Q: What surface does this nanobody cover?

A: It covers a mostly helical face and an adjoining loop of a Spo0E family aspartyl-phosphate phosphatase from Sulfobacillus. Every structure and outcome here is computed rather than measured.

Q: The target is: MTDTDHSILQRVTELQRELDRIYASTLDINHPDLLAVSREINELLVEYLRKHLVAPPPEQMANDP

The starting nanobody, numbered sequentially along its chain, is: QGQLVESGGGLVQPGGSLRLSCADAGDGFIRLSLAWYRQAPGKERELVARIGAGGHTNYADFVKGRFTISRDNAKSTLYLQMNSLKPEDTAMYYCARHSIDQRRGRGSEYWGQGTRVTVSA

Predicted structure:
């Protein structure tokens, strides 16, 4: 795993914590900030998959691009 | 389609323990949160515990440290460890998943069928 790959996965972890903060304060599954952060996670996972040609972990998978 | 299946309920004496499990069959959506709710006869469904995508947990006030929510990502399973059980914990326990559906730009909500917990002498 390269340093760039570690950075991608670290960023995903940070964004998941951000999802937690937003949801705890809004309790609205349709809140636009949740949708935006979720989109960023999906983009990072797609980038990771393209570099490694592997399936992402199920709980972090978004809809196919 | 995500399917949630609860298990681990049963009859237990006051002061006893149970561990509830929720098998989450997966759905390819980003999970926002996983939670346990309960509903006693004649009462409204109420949150028991929630665990978020980042691992943050949140507990209802009535839990008072007696229950622990956890998740095993490798097994796609949500758990609720219930200790020091009281008769007022008697209820049907449901797991729930809130996910983000990126193609539709909205959240999705899924529920299990429930598992019964009875705390009685």
């Amino acid at each position: 795993m390269t340093d760039t790959d570690h950075s991608i996965l670290q960023r995903v972890t940070e964004l998941q914590r951000e999802l937690d903060r937003i949801y705890a304060s809004t309790l609205d599954i349709n809140h636009p900030d949740l949708l935006a952060v979720s989109r960023e996670i999906n983009e990072l996972l797609v980038e990771y998959l393209r570099k490694h040609l592997v399936a992402p972990p199920p709980e972090q998978m978004a809809n196919d691009p | 389609q995500g399917q949630l299946v609860e298990s681990g309920g049963g009859l237990v004496q006051p002061g006893g323990s149970l561990r509830l499990s929720c098998a989450d069959a997966g759905d390819g959506f980003i999970r926002l949160s996983l939670a346990w709710y309960r509903q006693a006869p004649g009462k409204e469904r109420e949150l028991v515990a929630r665990i978020g995508a980042g691992g943050h947990t949140n507990y209802a006030d009535f839990v008072k440290g007696r229950f622990t929510i956890s998740r095993d990502n490798a097994k796609s399973t949500l758990y609720l460890q219930m200790n020091s059980l009281k008769p007022e914990d008697t209820a049907m326990y449901y797991c729930a998943r809130h996910s983000i559906d990126q193609r539709r730009g909205r959240g999705s909500e899924y529920w299990g069928q429930g598992t019964r917990v009875t705390v009685s002498a």

The first candidate changes binder Arg31 to Tyr in CDR1 and Ile100 to Gln in CDR3. Arg31 has no steady contact, while Ile100 rests on target Leu35 and Ser38. Should the pair go into affinity maturation?

A: No, it is predicted to undermine binding, and no reliable pose emerges. Polar glutamine may suit Leu35 poorly, but either substitution could be responsible.

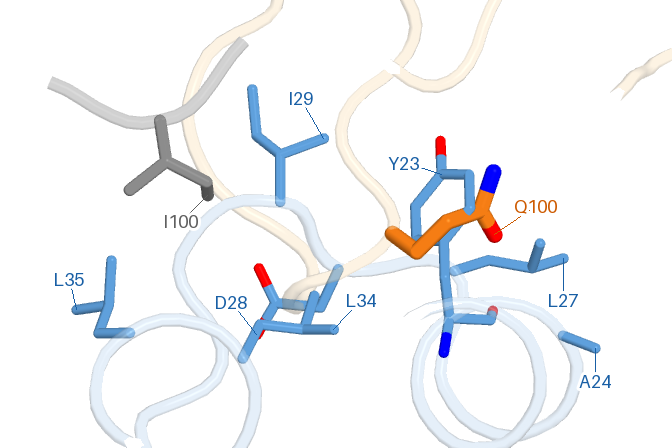
Ile100 to Gln is overlaid on the earlier pose near target Leu34 and Leu35, with the old side chain gray, the new orange and the target blue. Throughout, dashed lines are the polar contacts of just the one model drawn; only those that persist from model to model count as bonds in the text.

Q: Binder Leu32 in CDR1 nestles among target Leu19, Tyr23, Ile29 and Leu34. Is binding preserved with Leu32 to Pro?

A: No, predicted binding is reduced, and the placement is uncertain. Proline probably cannot fill this hydrophobic patch as leucine does.

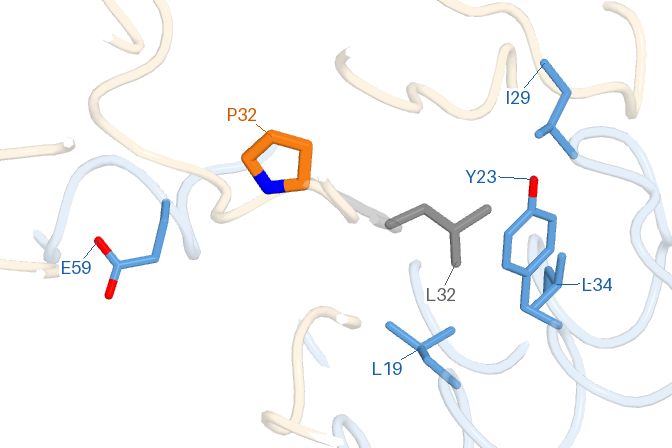
Leu32 to Pro is overlaid on the earlier pose among target Leu19, Tyr23, Ile29 and Leu34.

Q: I'm considering ordering His98 to Arg in CDR3. The histidine hydrogen-bonds to target Tyr23 and touches Ile29. Better or worse?

A: Better, by prediction, so this becomes the current lead. Arginine keeps both contacts and also lies against Tyr23, which its longer chain may favor. Binder Ala53 gains contact with target Leu19, while binder Leu32 and Arg50 lose Tyr23.

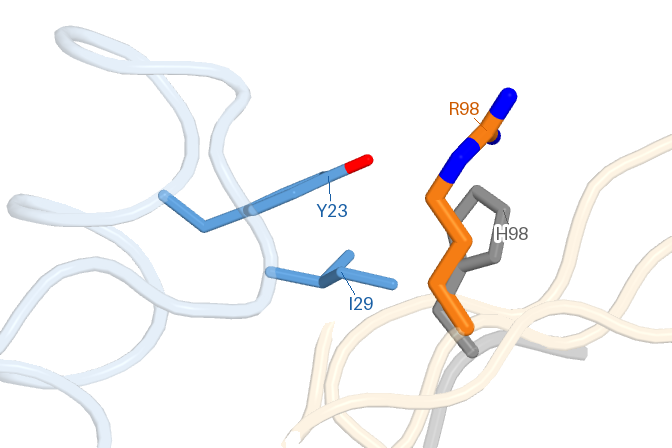
His98 to Arg is shown with target Tyr23 and Ile29.

Q: Binder Gly55 in CDR2 hydrogen-bonds through its backbone to target Asp20, and Ser108 in CDR3 grazes target Ile29. Does Gly55 to Pro with Ser108 to Val outperform the current lead?

A: No, it is predicted to underperform badly, with no dependable pose. Proline lacks the backbone hydrogen that Asp20 would accept, a plausible cause, though valine may contribute.

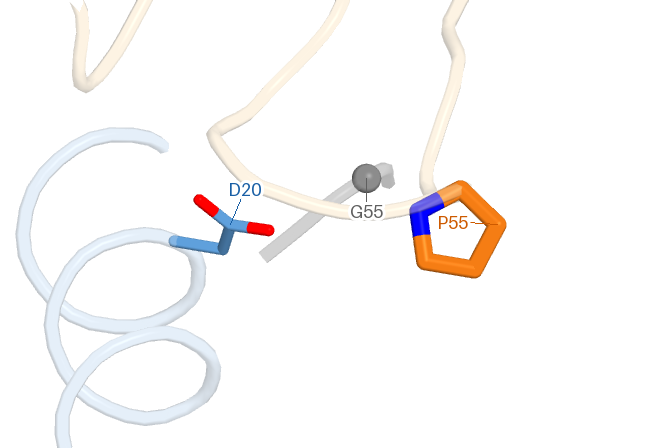
Gly55 to Pro is overlaid on the earlier pose beside target Asp20.

Q: Binder Ser33 touches target Tyr23, and binder Gln102 now hydrogen-bonds to target Asn42. Should Ser33 to Ile and Gln102 to Ile go forward?

A: Yes, they boost modelled binding and join Arg98 in the current lead. The pose shifts, with Ile33 against Tyr23 and Ile102 across target Ser38, Arg39 and Asn42. Added nonpolar packing may help, but neither substitution can be credited alone.

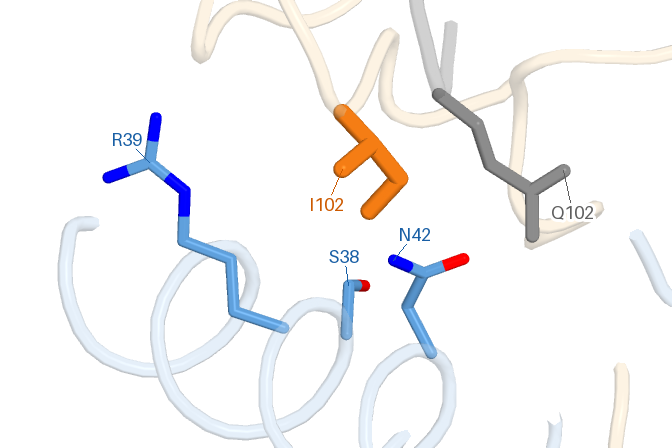
Gln102 to Ile is shown with target Ser38, Arg39 and Asn42.

Q: Binder Arg31 now brushes target Leu19. Binder Ala53 contacts target Gln16 and Leu19, its backbone bonding to Asp20. Does binding survive Arg31 to Leu with Ala53 to Arg?

A: It is predicted to fall sharply, leaving no credible pose. Arginine may be too large for alanine's space, although leucine's effect is not separable.

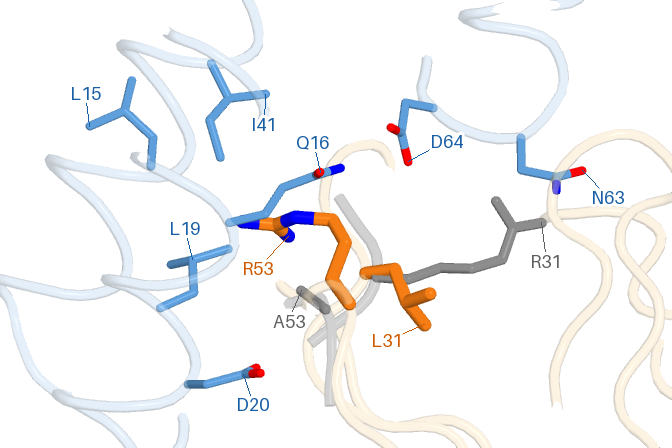
Arg31 to Leu and Ala53 to Arg are overlaid on the earlier pose near target Gln16, Leu19 and Asp20.

Q: What about ordering Arg31 to Val alone, at that same light contact with Leu19?

A: Expect worse binding. The pose shifts, valine finds no steady partner, and binder Ala53 loses target Leu19, which may explain the drop.

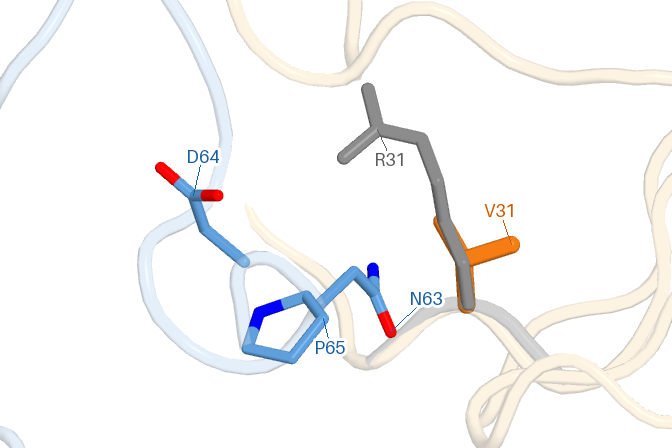
Arg31 to Val is shown near target Asn63, Asp64 and Pro65.

Q: Binder Ile102 spans target Ser38, Arg39 and Asn42. Is it fair to say Ile102 to Pro beats the current lead?

A: No, its computed binding is far weaker. Proline retains only Asn42, suggesting that reach along this helix matters. It may also distort CDR3.

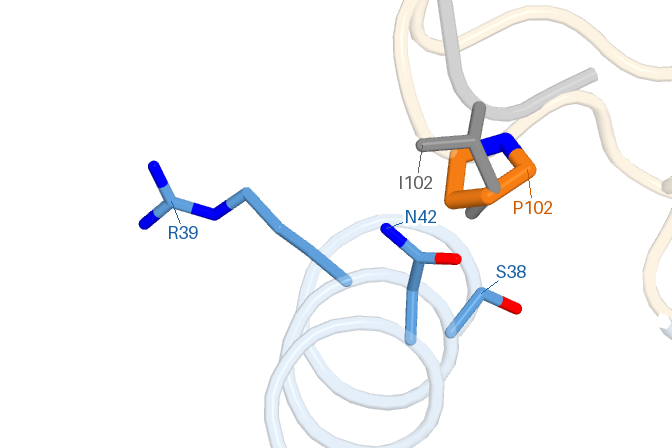
Ile102 to Pro is shown with target Ser38, Arg39 and Asn42.

Q: Binder Gly52 skims target Asp20, and the backbone of binder Gly107 hydrogen-bonds to target Asn30. Do Gly52 to Asn and Gly107 to Ala belong in the maturation round?

A: No, they severely undermine predicted binding, and the complex has no clear arrangement. Either site may need glycine's small size or backbone freedom.

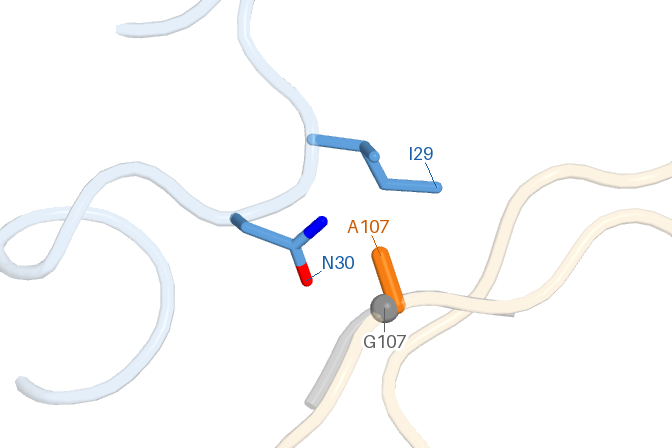
Gly107 to Ala is overlaid on the earlier pose beside target Ile29 and Asn30.

Q: Binder Gly55 bonds to target Asp20, while Gly105 in CDR3 just reaches target Leu35 and Arg39. Is binding preserved with Gly55 to His and Gly105 to Leu?

A: No, it is greatly reduced in the prediction, without a trustworthy pose. Bulky side chains could crowd the target or reshape either loop.

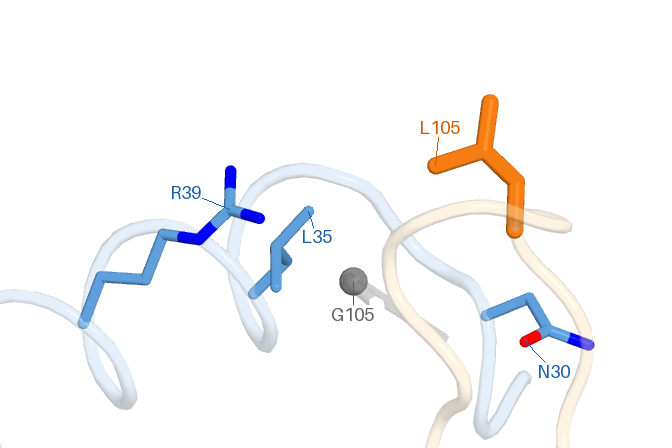
Gly105 to Leu is overlaid on the earlier pose near target Asn30, Leu35 and Arg39.

Q: Binder Ser99 has no steady target contact. If I order Ser99 to Gly, is binding better or worse?

A: Far worse, as modelled, with no settled placement. Contacts don't explain this, though serine may support the shape of CDR3.

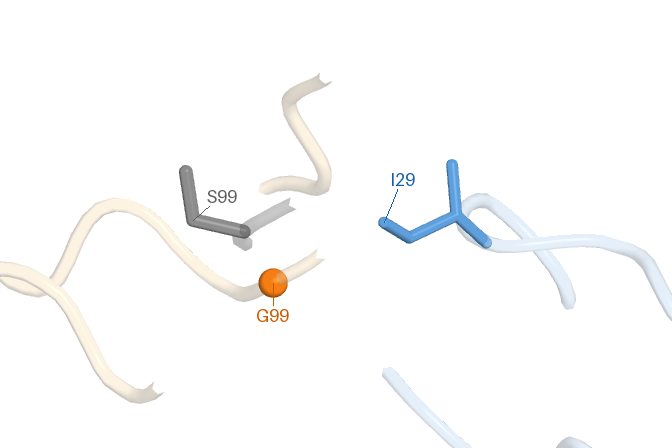
Ser99 to Gly is shown near target Ile29.

Q: Binder Phe29 lacks a steady contact, and binder Gly52 sits at the edge of target Asp20. Does Phe29 to Leu with Gly52 to Asn outperform the current lead?

A: No, it is predicted to trail far behind, and its pose is unresolved. Asn52 recurs in another poor candidate, which casts suspicion on it without isolating it.

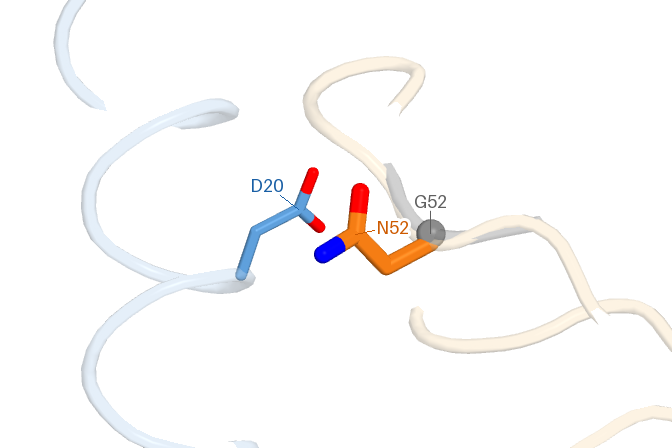
Gly52 to Asn is overlaid on the earlier pose beside target Asp20.

Q: Binder His56 now only grazes target Asp20, as binder Gly105 does target Leu35 and Arg39. Should His56 to Val and Gly105 to Ile advance?

A: No, expected binding is much weaker, with no convincing pose. Valine's side chain cannot hydrogen-bond to aspartate, and isoleucine may crowd the target helix.

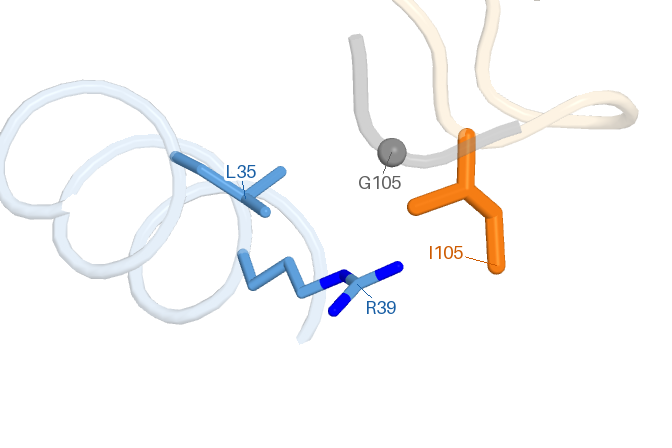
Gly105 to Ile is overlaid on the earlier pose near target Leu35 and Arg39.

Q: Take Gly52 to Tyr, beside target Asp20, with Ile102 to Thr, where isoleucine covers target Ser38, Arg39 and Asn42. Does binding hold?

A: No, the prediction shows a large loss and no reliable placement. Tyrosine may not fit, and threonine offers less nonpolar surface.

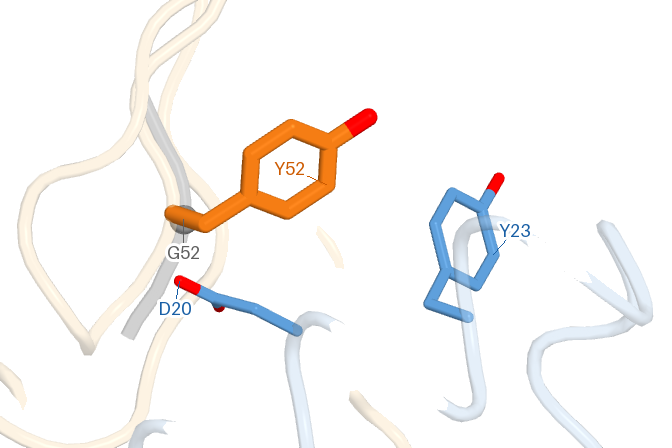
Gly52 to Tyr is overlaid on the earlier pose near target Asp20 and Tyr23.

Q: Binder Ser99 has no steady partner, and binder Ser108 hardly reaches target Ile29. Is changing both to Ile worth ordering?

A: No, computed binding drops steeply and the pose is uncertain. Such sparse contacts offer little explanation, but branched side chains might disturb CDR3.

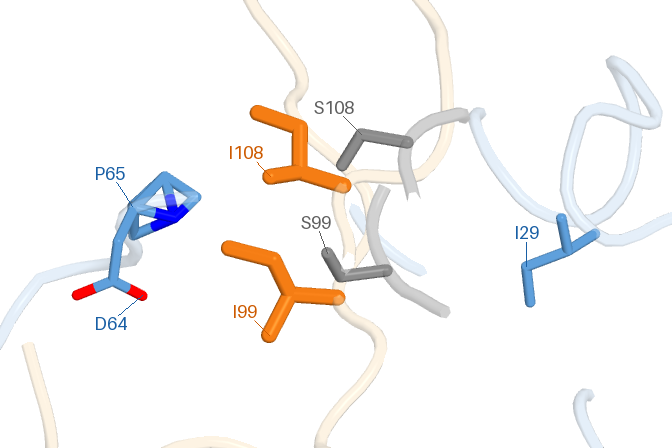
Ser99 to Ile and Ser108 to Ile are shown with target Ile29, Asp64 and Pro65.

Q: Binder Arg98 hydrogen-bonds to target Tyr23 and leans on Ile29, which binder Ser108 brushes. Does Arg98 to Trp with Ser108 to Gly beat the current lead?

A: No, it is predicted to fall far short, with no dependable pose. A rigid indole may not reproduce arginine's hydrogen bond, and glycine could loosen the loop.

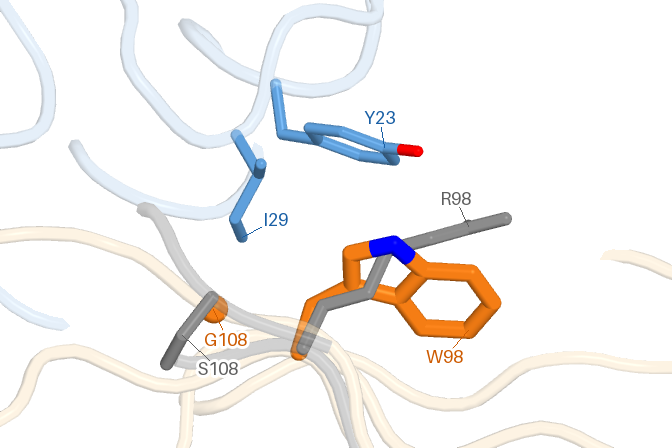
Arg98 to Trp and Ser108 to Gly are shown with target Tyr23 and Ile29.

Q: Binder Arg31 and His56 lightly touch target Leu19 and Asp20, respectively. Should Arg31 to Val with His56 to Thr enter maturation?

A: Yes, the pair boosts predicted binding and joins the current lead. Thr56 sits against Asp20, hydrogen-bonding through both backbone and side chain. The pose shifts, and binder Val31 and framework Asn73 meet target Asn63 and Pro65, respectively. Since Val31 alone fares worse, threonine probably makes the difference, though the two may cooperate.

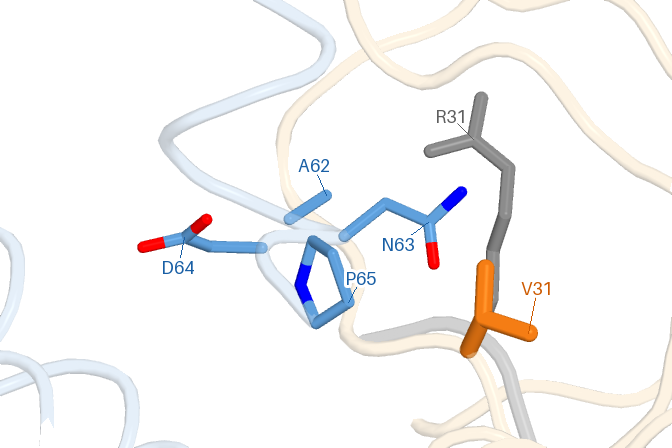
Arg31 to Val is shown with target Ala62, Asn63, Asp64 and Pro65.

Q: The backbone of binder Gly54 bonds to target Gln16 and Asp20, while binder Ile100 rests on target Leu34, Leu35 and Ser38. Is binding preserved with Gly54 to Tyr and Ile100 to Trp?

A: No, modelled binding is greatly reduced, with no credible pose. Tyrosine may strain the CDR2 turn, or tryptophan may overfill isoleucine's site.

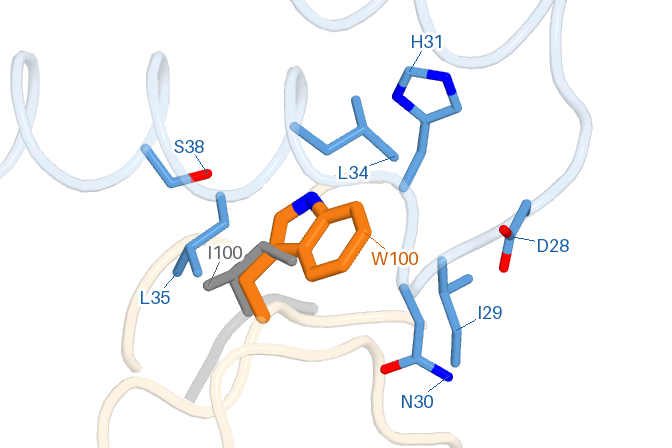
Ile100 to Trp is overlaid on the earlier pose near target Leu34, Leu35 and Ser38.

Q: Which candidate is best overall?

A: The one carrying Val31, Ile33, Thr56, Arg98 and Ile102. It is predicted to bind far better than the start, with moderate confidence in its interface. Its sequence is: QGQLVESGGGLVQPGGSLRLSCADAGDGFIVLILAWYRQAPGKERELVARIGAGGTTNYADFVKGRFTISRDNAKSTLYLQMNSLKPEDTAMYYCARRSIDIRRGRGSEYWGQGTRVTVSA

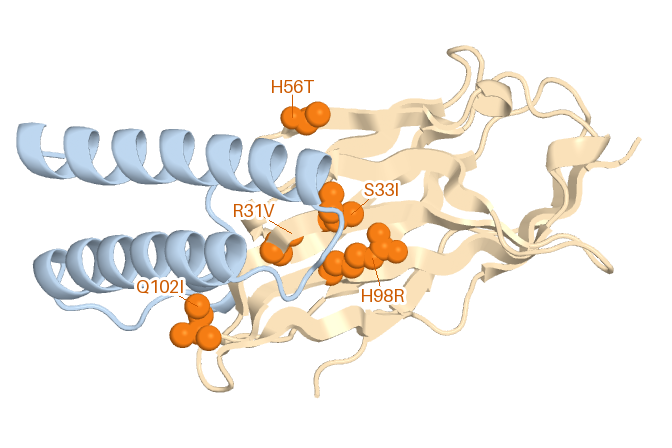
The final complex shows the target pale blue, the binder pale orange and side chains differing from the start as orange spheres.

Q: What does this target want from a binder?

A: The predictions favor a compact CDR2 around target Asp20, with backbone hydrogen bonds from binder Ala53 through Thr56 and a hydroxyl at position 56.

They also favor medium-sized aliphatic side chains: binder Leu32 on target Leu19, Ile29 and Leu34, binder Ile33 on target Tyr23, and binder Ile30, Ile100 and Ile102 along the target helix from Leu34 to Asn42. Binder Arg98 adds a hydrogen bond to target Tyr23, and the backbone of binder Gly107 adds one to target Asn30.

They disfavor proline at binder positions 32 and 102, and glycine at 99. Replacing binder glycines 52, 54, 55, 105 or 107 also looks risky, though that evidence comes entirely from paired substitutions.